Designing a minibinder against a tautomerase domain protein

The target was the 4-oxalocrotonate tautomerase domain-containing protein from Paludifilum halophilum.

Target sequence: MTMPVIHIYSPKSKAPQGLLARLSNEILDELQLPPNHAWMLWHPVSPENAFKPGWEGDQPAPIVVMYCKSRYTEEQVVRVMNIVQKVLSEKCSCDPDEIFMTVQRVHPYHLLARGTIWKG

Starting binder: SEAERERRASELRKLLQQLMRQLQAGQRGSEANKQIIQAIMAVIEQLGKVSKDDAEDYRNALEDYLRQ

The predicted pose of the binder on its target:
């Protein structure tokens, strides 16, 4: 299935080995979701296409945007954000205080998946 | 109550996560895996009584497994 969907932006051309799988697994466990329901996309951003102080160094902290269904509680969302902060700082060897993440909730009728409009 | 429905849904989702892990670890087509599939279907039916959205997520996951 298609939710949540997590986008990770970084000047590194490739995600650290094992990062995407670990994030997916920990998020699935937290949200009690079945296998393959947390999609992770790594987006390399070349230095000439970014203005983000701190991305010039050896240990750039990624930017994260997560889309999830509106049914999750604020507590669940906070726990997912803490998981992302912890795992990214460990696998990217970056300062956890430099991780930036936003969560965008998808309302009913704003998701098309598997040929069906999600109605809540 | 809604709190009771959520507690029940959480219990069923946890059981389904465990059953799905057992299914993926087992041998495809084995008698043991066929029994696990039947258990998963039964738990999905119960989950659908308290959370149709969660049941659909797990039904889709089972369908994906069966297509492999």
């Amino acid at each position: 299935m298609t939710m949540p969907v997590i986008h990770i932006y970084s000047p590194k051309s490739k995600a650290p080995q094992g990062l995407l799988a670990r994030l997916s697994n920990e998020i699935l466990d937290e949200l009690q979701l079945p296998p393959n329901h947390a999609w992770m996309l790594w987006h390399p951003v070349s230095p000439e296409n970014a203005f983000k102080p701190g991305w010039e160094g050896d240990q750039p902290a990624p930017i994260v945007v997560m889309y999830c269904k509106s049914r999750y509680t604020e507590e669940q969302v906070v726990r997912v954000m803490n998981i992302v902060q912890k795992v990214l700082s460990e696998k990217c060897s970056c300062d956890p205080d430099e991780i930036f993440m936003t969560v965008q909730r998808v309302h009913p009728y704003h998701l098309l998946a598997r040929g069906t409009i999600w109605k809540g | 109550s809604e709190a009771e429905r959520e507690r029940r849904a959480s219990e069923l989702r946890k059981l389904l996560q465990q059953l799905m892990r057992q299914l993926q670890a087992g041998q495809r087509g084995s008698e043991a895996n066929k029994q696990i599939i039947q258990a998963i279907m039964a738990v999905i039916e119960q989950l659908g009584k308290v959370s149709k959205d969660d049941a659909e997520d797990y039904r889709n996951a089972l369908e994906d497994y069966l297509r492999q």

However plausible they seem, the structures and binding effects described here were computed, not measured.

Round 1. The binder mutations M20E, in helix 1, and D54E, in helix 3, came out behind the starting design in the prediction. E20 still lay against the target's P35, though a charged group probably suited that nonpolar ring less than methionine had, and the binder's Q24 lost touch with it. E54 kept contact with target R71 but lacked the salt bridge D54 had made. The starting sequence remained the working design.

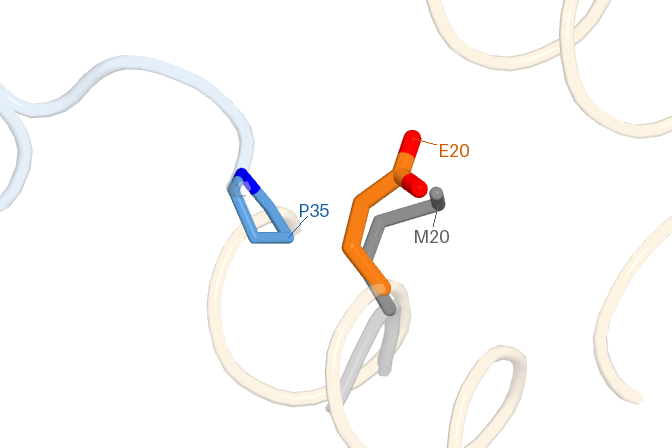
M20E beside the target's P35, with the old side chain in gray, the new one in orange and the target in blue. In every panel, a dashed line is a polar contact in that particular model; the text follows the consensus of the predictions, so the two can differ.

Round 2. With R13Q and K14E in helix 1 and Y58R in helix 3, the binder was predicted to bind far worse. R13 had hydrogen-bonded to the target's Q32, which K14 only grazed, while Y58 had bonded to the Q32 backbone and rested on target L33 and P34. The variant could not be placed reliably, perhaps because two partners of that loop went at once.

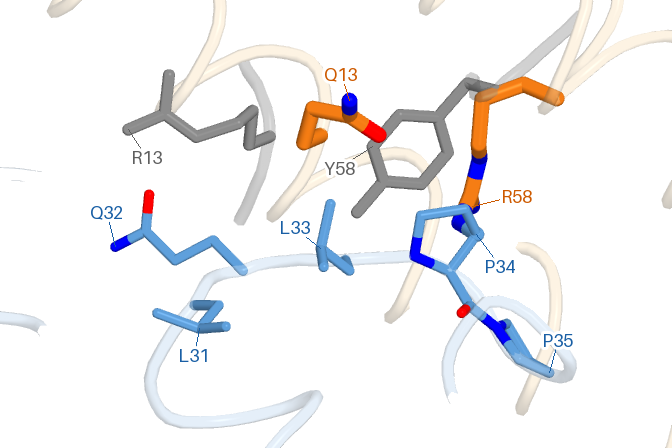
Y58R and R13Q with the target loop from L31 to P35.

Round 3. A25Q, I36T and N60F, one in each helix, left predicted binding about the same. Binder positions 25 and 36 had no lasting contact with the target before or after. F60 leaned on target R114, as N60 had, and also reached target M1. The added contact brought no evident benefit, and the mutations were not kept.

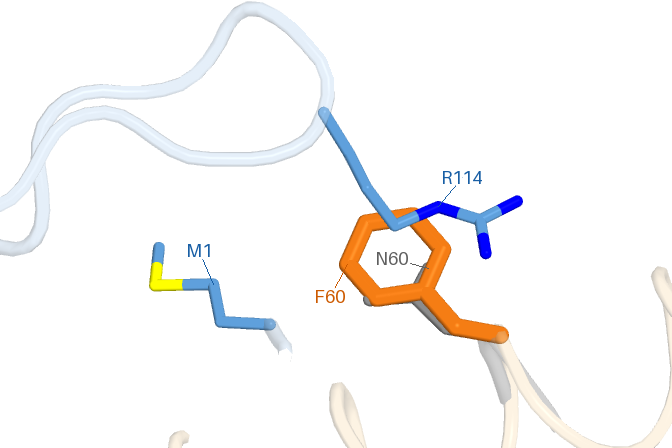
N60F next to the target's M1 and R114.

Round 4. M41R in helix 2, together with D54Y and D64W in helix 3, was predicted to boost binding. Position 54 traded a salt bridge with the target's R71 for packing against its L33, R71 and Y72. Position 64 traded a salt bridge with target R114 for contact with target M1, while position 41 stayed off the interface. Burying aromatic surface may have outweighed the lost charge pairs, though no mutation was tested alone. All three entered the working design.

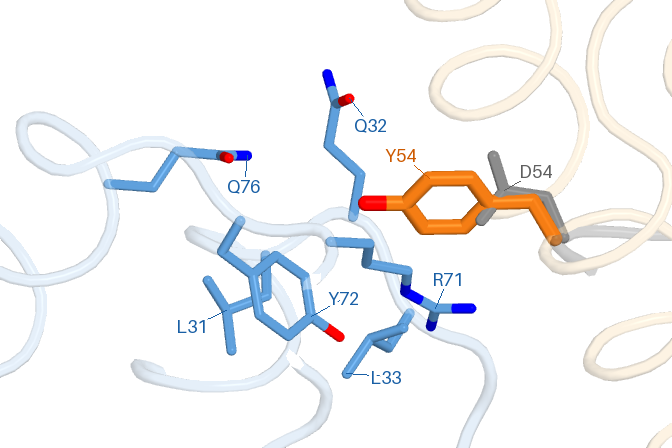
D54Y among target residues including L33, R71 and Y72.

Round 5. The helix 3 pair D53R and N60Q was predicted to destabilize the complex severely. D53 had formed salt bridges with the target's K69 and R71 and a hydrogen bond with its W118, and N60 had touched target R114. No dependable structure emerged, but an arginine facing two positive side chains would be expected to repel them.

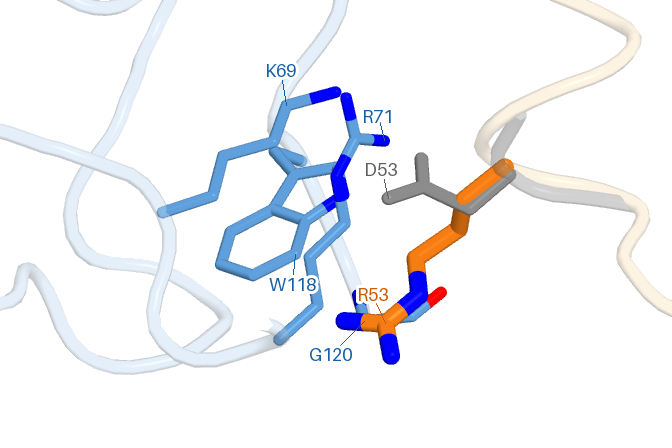
D53R, overlaid on the earlier design's pose, with the target's K69, R71 and W118.

Round 6. D57G and N60E, both in helix 3, came out far behind in the prediction. D57 had paired with the target's K69 and R71 while nestling against its P34 and H37. Glycine kept only glancing contacts and may also have loosened the helix. E60 gained a salt bridge to target R114 and a hydrogen bond to the backbone of target M1, apparently too little to compensate.

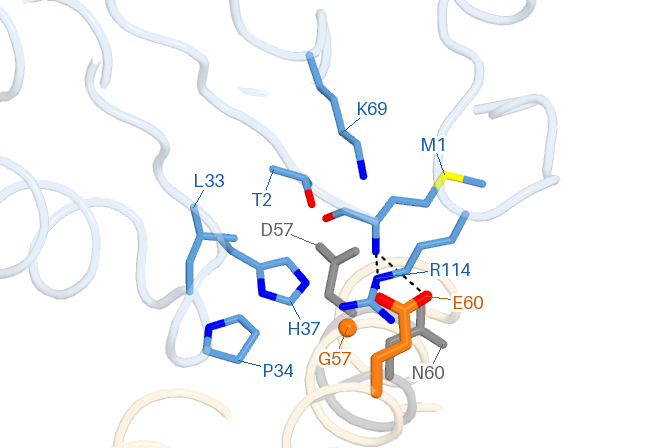
D57G and N60E with the target's M1, P34, H37, K69 and R114.

Round 7. Combining E11R in helix 1 with Y54D and Y58F was predicted to diminish binding. Position 11 stayed clear of the target. D54 recovered its salt bridge to target R71 but gave up the tyrosine's broader packing. F58 still covered target L33 and P34, yet had no hydroxyl to bond with the backbone of target Q32. Either loss could have contributed.

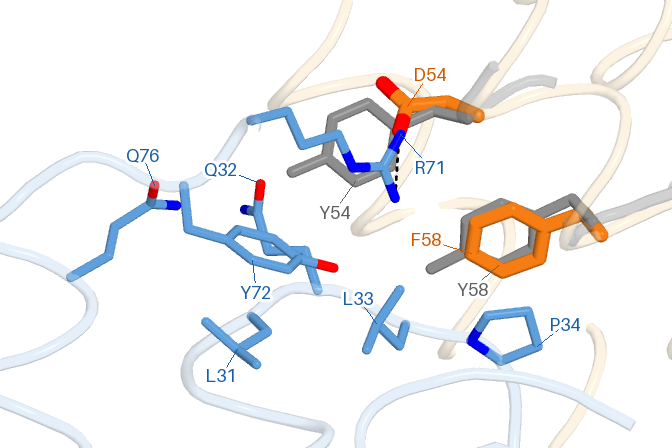
Y58F and Y54D near the target's Q32, L33, P34, R71 and Y72.

Round 8. A variant carrying D53M, Y54F and D57N was predicted to bind much worse, and its position on the target was uncertain. Phenylalanine preserved the ring at 54, so the likelier cause was the removal of both negative charges that had faced the target's K69 and R71.

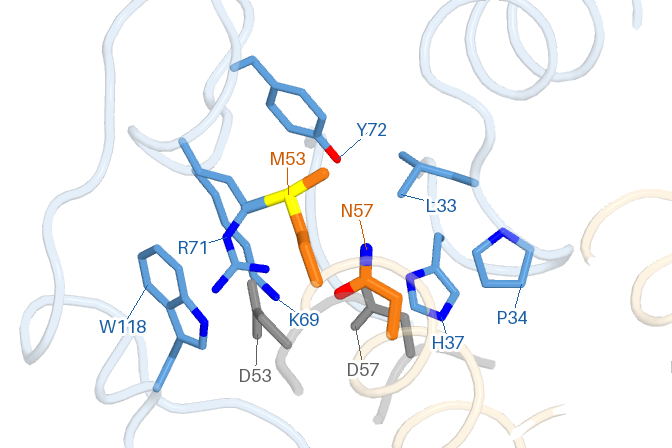
D57N and D53M with the target's H37, K69, R71 and W118.

Round 9. R28Q, in a binder loop, plus Y54D and E56Q in helix 3, fell behind the working design in the prediction. Neither position 28 nor 56 engaged the target in either form. Position 54 again exchanged its packing on target L33, R71 and Y72 for a salt bridge to R71. Together with rounds 4 and 7, this suggested that the site preferred an aromatic ring to an acid.

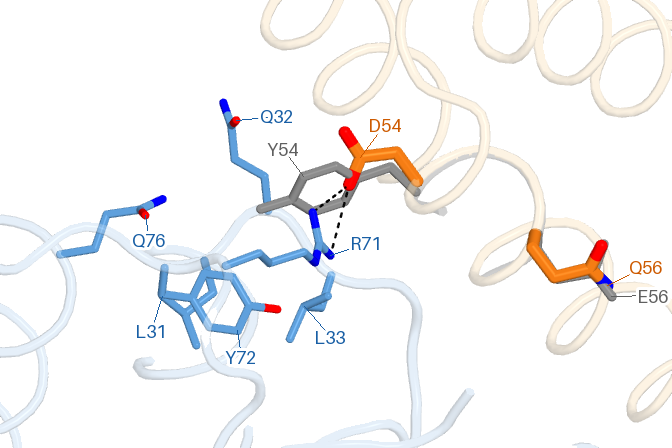
Y54D and E56Q shown with the target's L33, R71 and Y72.

Round 10. S10G and Q17L in helix 1, along with W64F, were predicted to diminish binding sharply. S10 had hydrogen-bonded to the target's Q32, and Q17 to the backbone of its L28 and L33. Glycine and leucine made none of those bonds, although L17 still lay against Q32. Since F64 kept the contact with target M1, the polar losses in helix 1 seemed the more likely explanation.

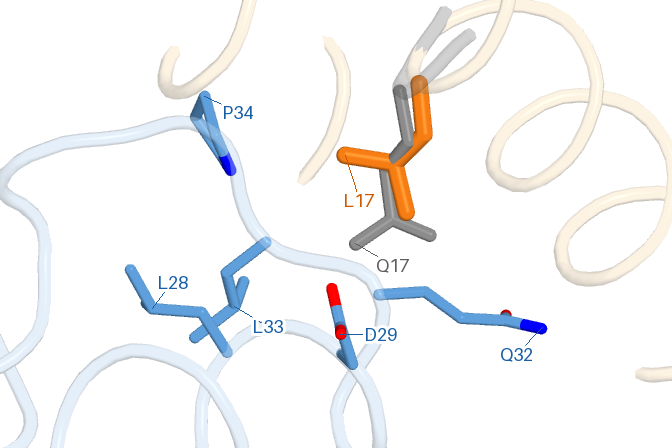
Q17L beside the target's L28, D29, Q32 and L33.

Round 11. D53N with D57R came out far behind in the prediction, and no trustworthy pose was found. Both aspartates had formed salt bridges with the target's K69 and R71. Making one neutral and the other positive probably turned that attraction into repulsion.

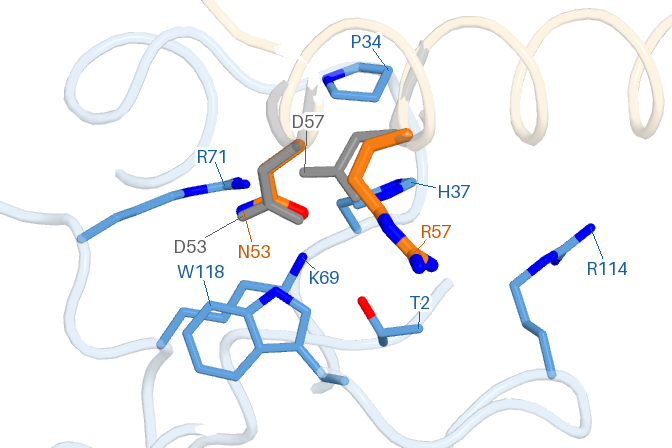
D57R and D53N, overlaid on the earlier design's pose, with the target's H37, K69, R71 and W118.

Round 12. R21K and Q24E in helix 1, combined with W64D, finished roughly level in the prediction. K21 formed a salt bridge with target D29, which R21 had only brushed, and position 24 swapped contact with target P35 for a hydrogen bond to target N36. Position 64 left the target's M1 to pair with its R114 again. Gains and losses may have cancelled, and the working design stayed unchanged.

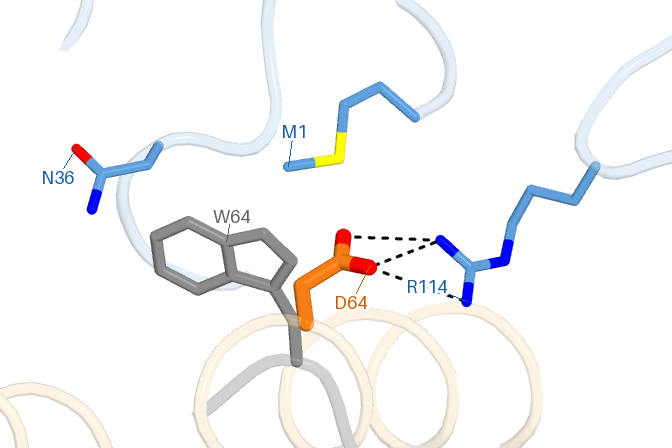
W64D with the target's M1, N36 and R114.

Round 13. Together, Y54H and D57S were predicted to destabilize the complex greatly. The modelled arrangement was too uncertain to read new contacts from. Serine could not have replaced the salt bridges from D57 to the target's K69 and R71, and histidine offered target L33 and Y72 a smaller, more polar ring.

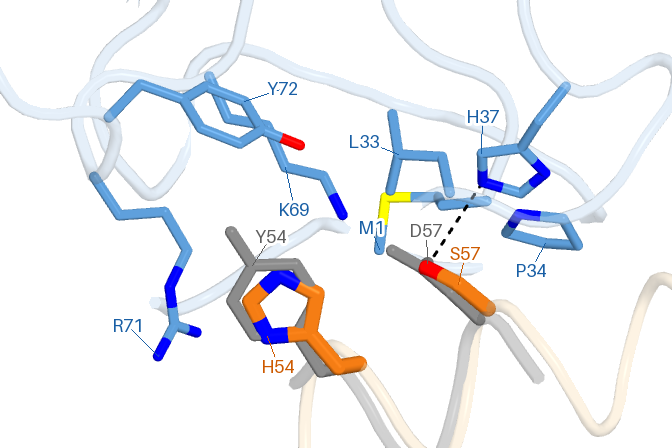
D57S and Y54H near the target's L33, H37, K69, R71 and Y72.

Round 14. With Q17N and D57E, the binder was predicted to bind far worse. The shorter N17 still bonded to the backbone of target L33 but no longer reached target L28 or Q32. The longer E57 kept both salt bridges but lost its packing on target P34, and the binder's Y58 slipped off L33. Hydrogen bonds gained elsewhere did not make up the difference. As both mutations preserved the functional group, side-chain length seemed to matter at one or both sites.

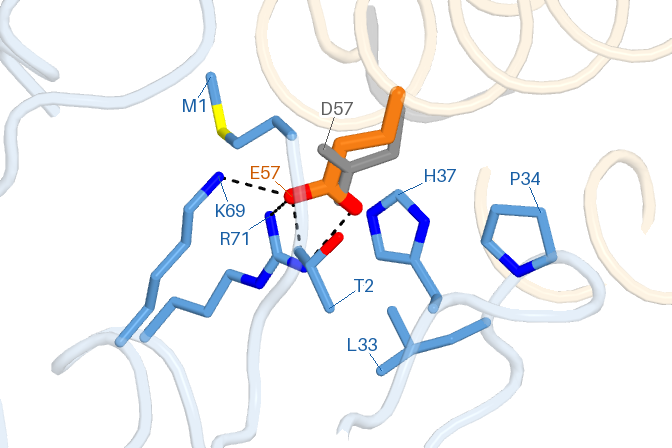
D57E with the target's P34, H37, K69 and R71.

Round 15. D53S and N60M put the variant far behind in the prediction. S53 managed a hydrogen bond to the target's R71, but the salt bridges to its K69 and R71 were gone, as was the contact with its W118. M60 merely skimmed target R114 and its neighbors. A small polar group appeared a poor substitute for the charge at 53, though the methionine may have shared the blame.

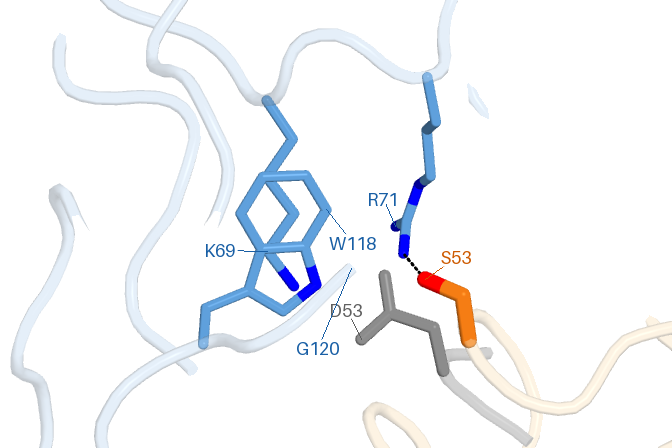
D53S beside the target's K69, R71, W118 and G120.

Round 16. Y58W and N60V made little difference to predicted binding. W58 covered the target's L33 and P34 without tyrosine's bond to the backbone of target Q32, and V60 stayed against target R114. New hydrogen bonds, from binder R13 to the target backbone at L31 and Q32 and from the binder's D57 backbone to target H37, may have offset the loss. Neither mutation was carried into the next round.

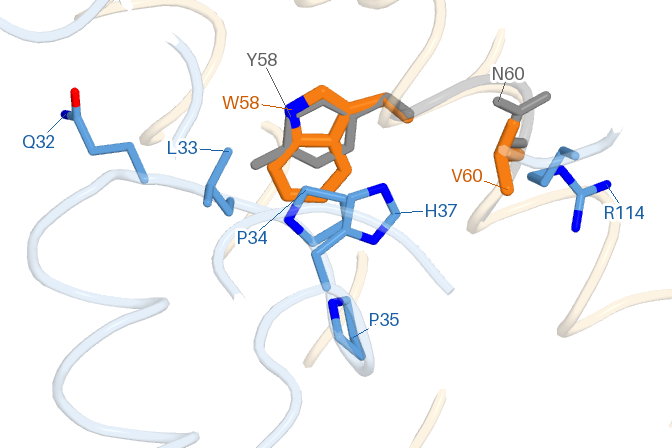
Y58W and N60V with the target's Q32, L33, P34 and R114.

Round 17. Q24P paired with Y54G was predicted to diminish binding substantially. Position 24 lost its contact with target P35, position 54 lost all its packing on target L33, R71 and Y72, and the binder's D57 came away from target H37. Proline and glycine also tend to disrupt helices, which could have added to the cost.

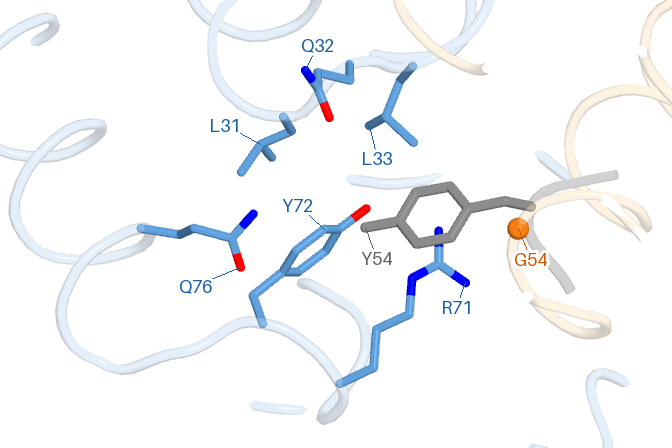
Y54G among the target's L33, R71, Y72 and Q76.

Round 18. The combination of Y54S and D57N was predicted to bind worse. S54 made no sustained contact with the target. N57 still fitted against target P34 and H37 but, being neutral, formed no salt bridges. The drop was smaller than in the other rounds that changed D57, perhaps because asparagine preserved its shape while the binder's D53 still supplied a negative charge.

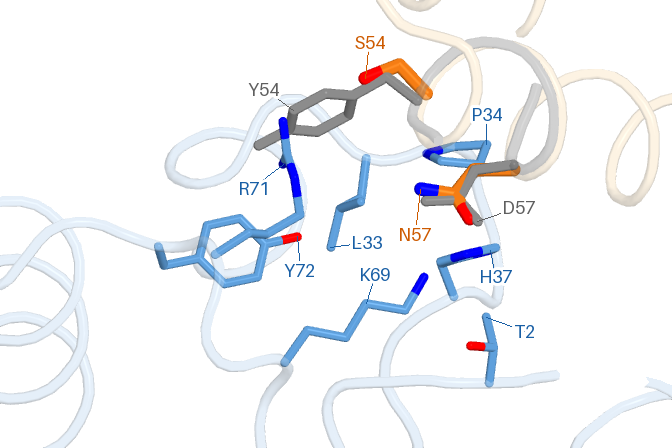
D57N and Y54S with the target's P34, H37, K69, R71 and Y72.

Round 19. Y58W and A61G, both in helix 3, came out ahead in the prediction and joined the working design. This time W58 both covered target L33 and P34 and hydrogen-bonded to the backbone of target Q32. A61 had rested on P34, which glycine only grazed. The binder's S10 and R13 gained hydrogen bonds to Q32, its K14 lost contact there, and its Q17 shifted a backbone bond from target L33 to D29. Comparison with round 16 suggested that removing the methyl group let the larger ring settle, but A61G was never tried alone.

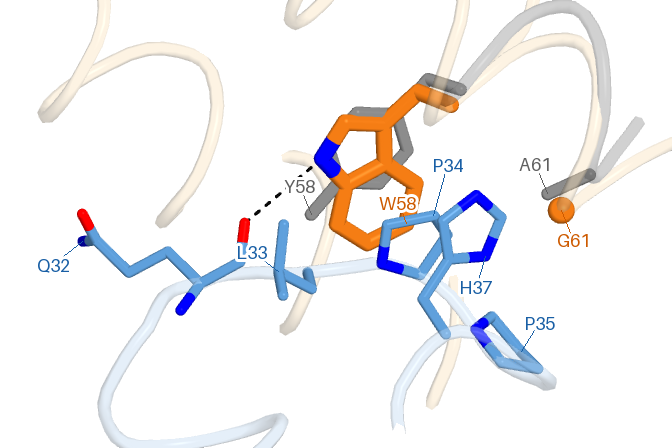
Y58W and A61G against the target's Q32, L33, P34, P35 and H37.

The best design overall came from round 19. It carried M41R, D54Y, Y58W, A61G and D64W, had a confidently modelled interface, and was predicted to bind far better than the start.

Final binder: SEAERERRASELRKLLQQLMRQLQAGQRGSEANKQIIQAIRAVIEQLGKVSKDYAEDWRNGLEWYLRQ

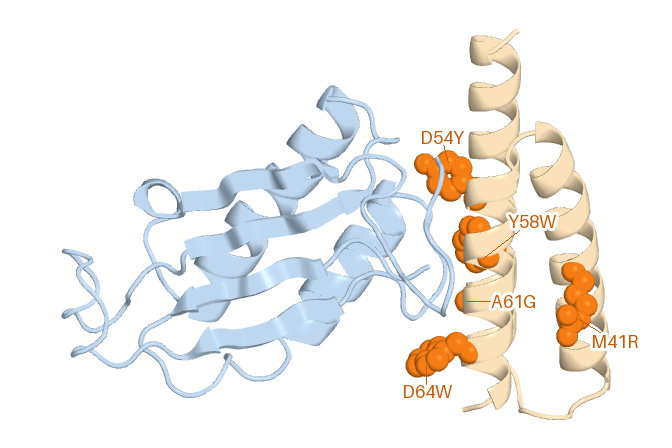
The whole final complex, with the target in pale blue, the binder in pale orange and the side chains that differ from the start as orange spheres.

Against this target, the predictions most consistently favored aspartates at binder positions 53 and 57, facing the target's K69 and R71. Next came aromatic rings on the same helix: tyrosine at 54, against target L33 and R71, and at 58 a ring able to cover target L33 and P34 while donating a hydrogen bond to the Q32 backbone. Tyrosine served there, and tryptophan paired with glycine at 61 did better.

On helix 1, the favored designs kept S10, R13 and Q17 as hydrogen-bonding partners for the target's Q32 and nearby backbone, with nonpolar M20 on target P35. Binder positions 60 and 64 seemed more forgiving, with phenylalanine or valine at 60 and aspartate at 64 appearing in variants that held level.

Because mutations always came in groups, these preferences remain inferences. With that caution, the predictions argued against neutralizing or reversing either key aspartate, changing side-chain length at 17 and 57 together, putting a small or acidic residue at 54, and stripping away hydrogen bonds to the target's Q32 loop.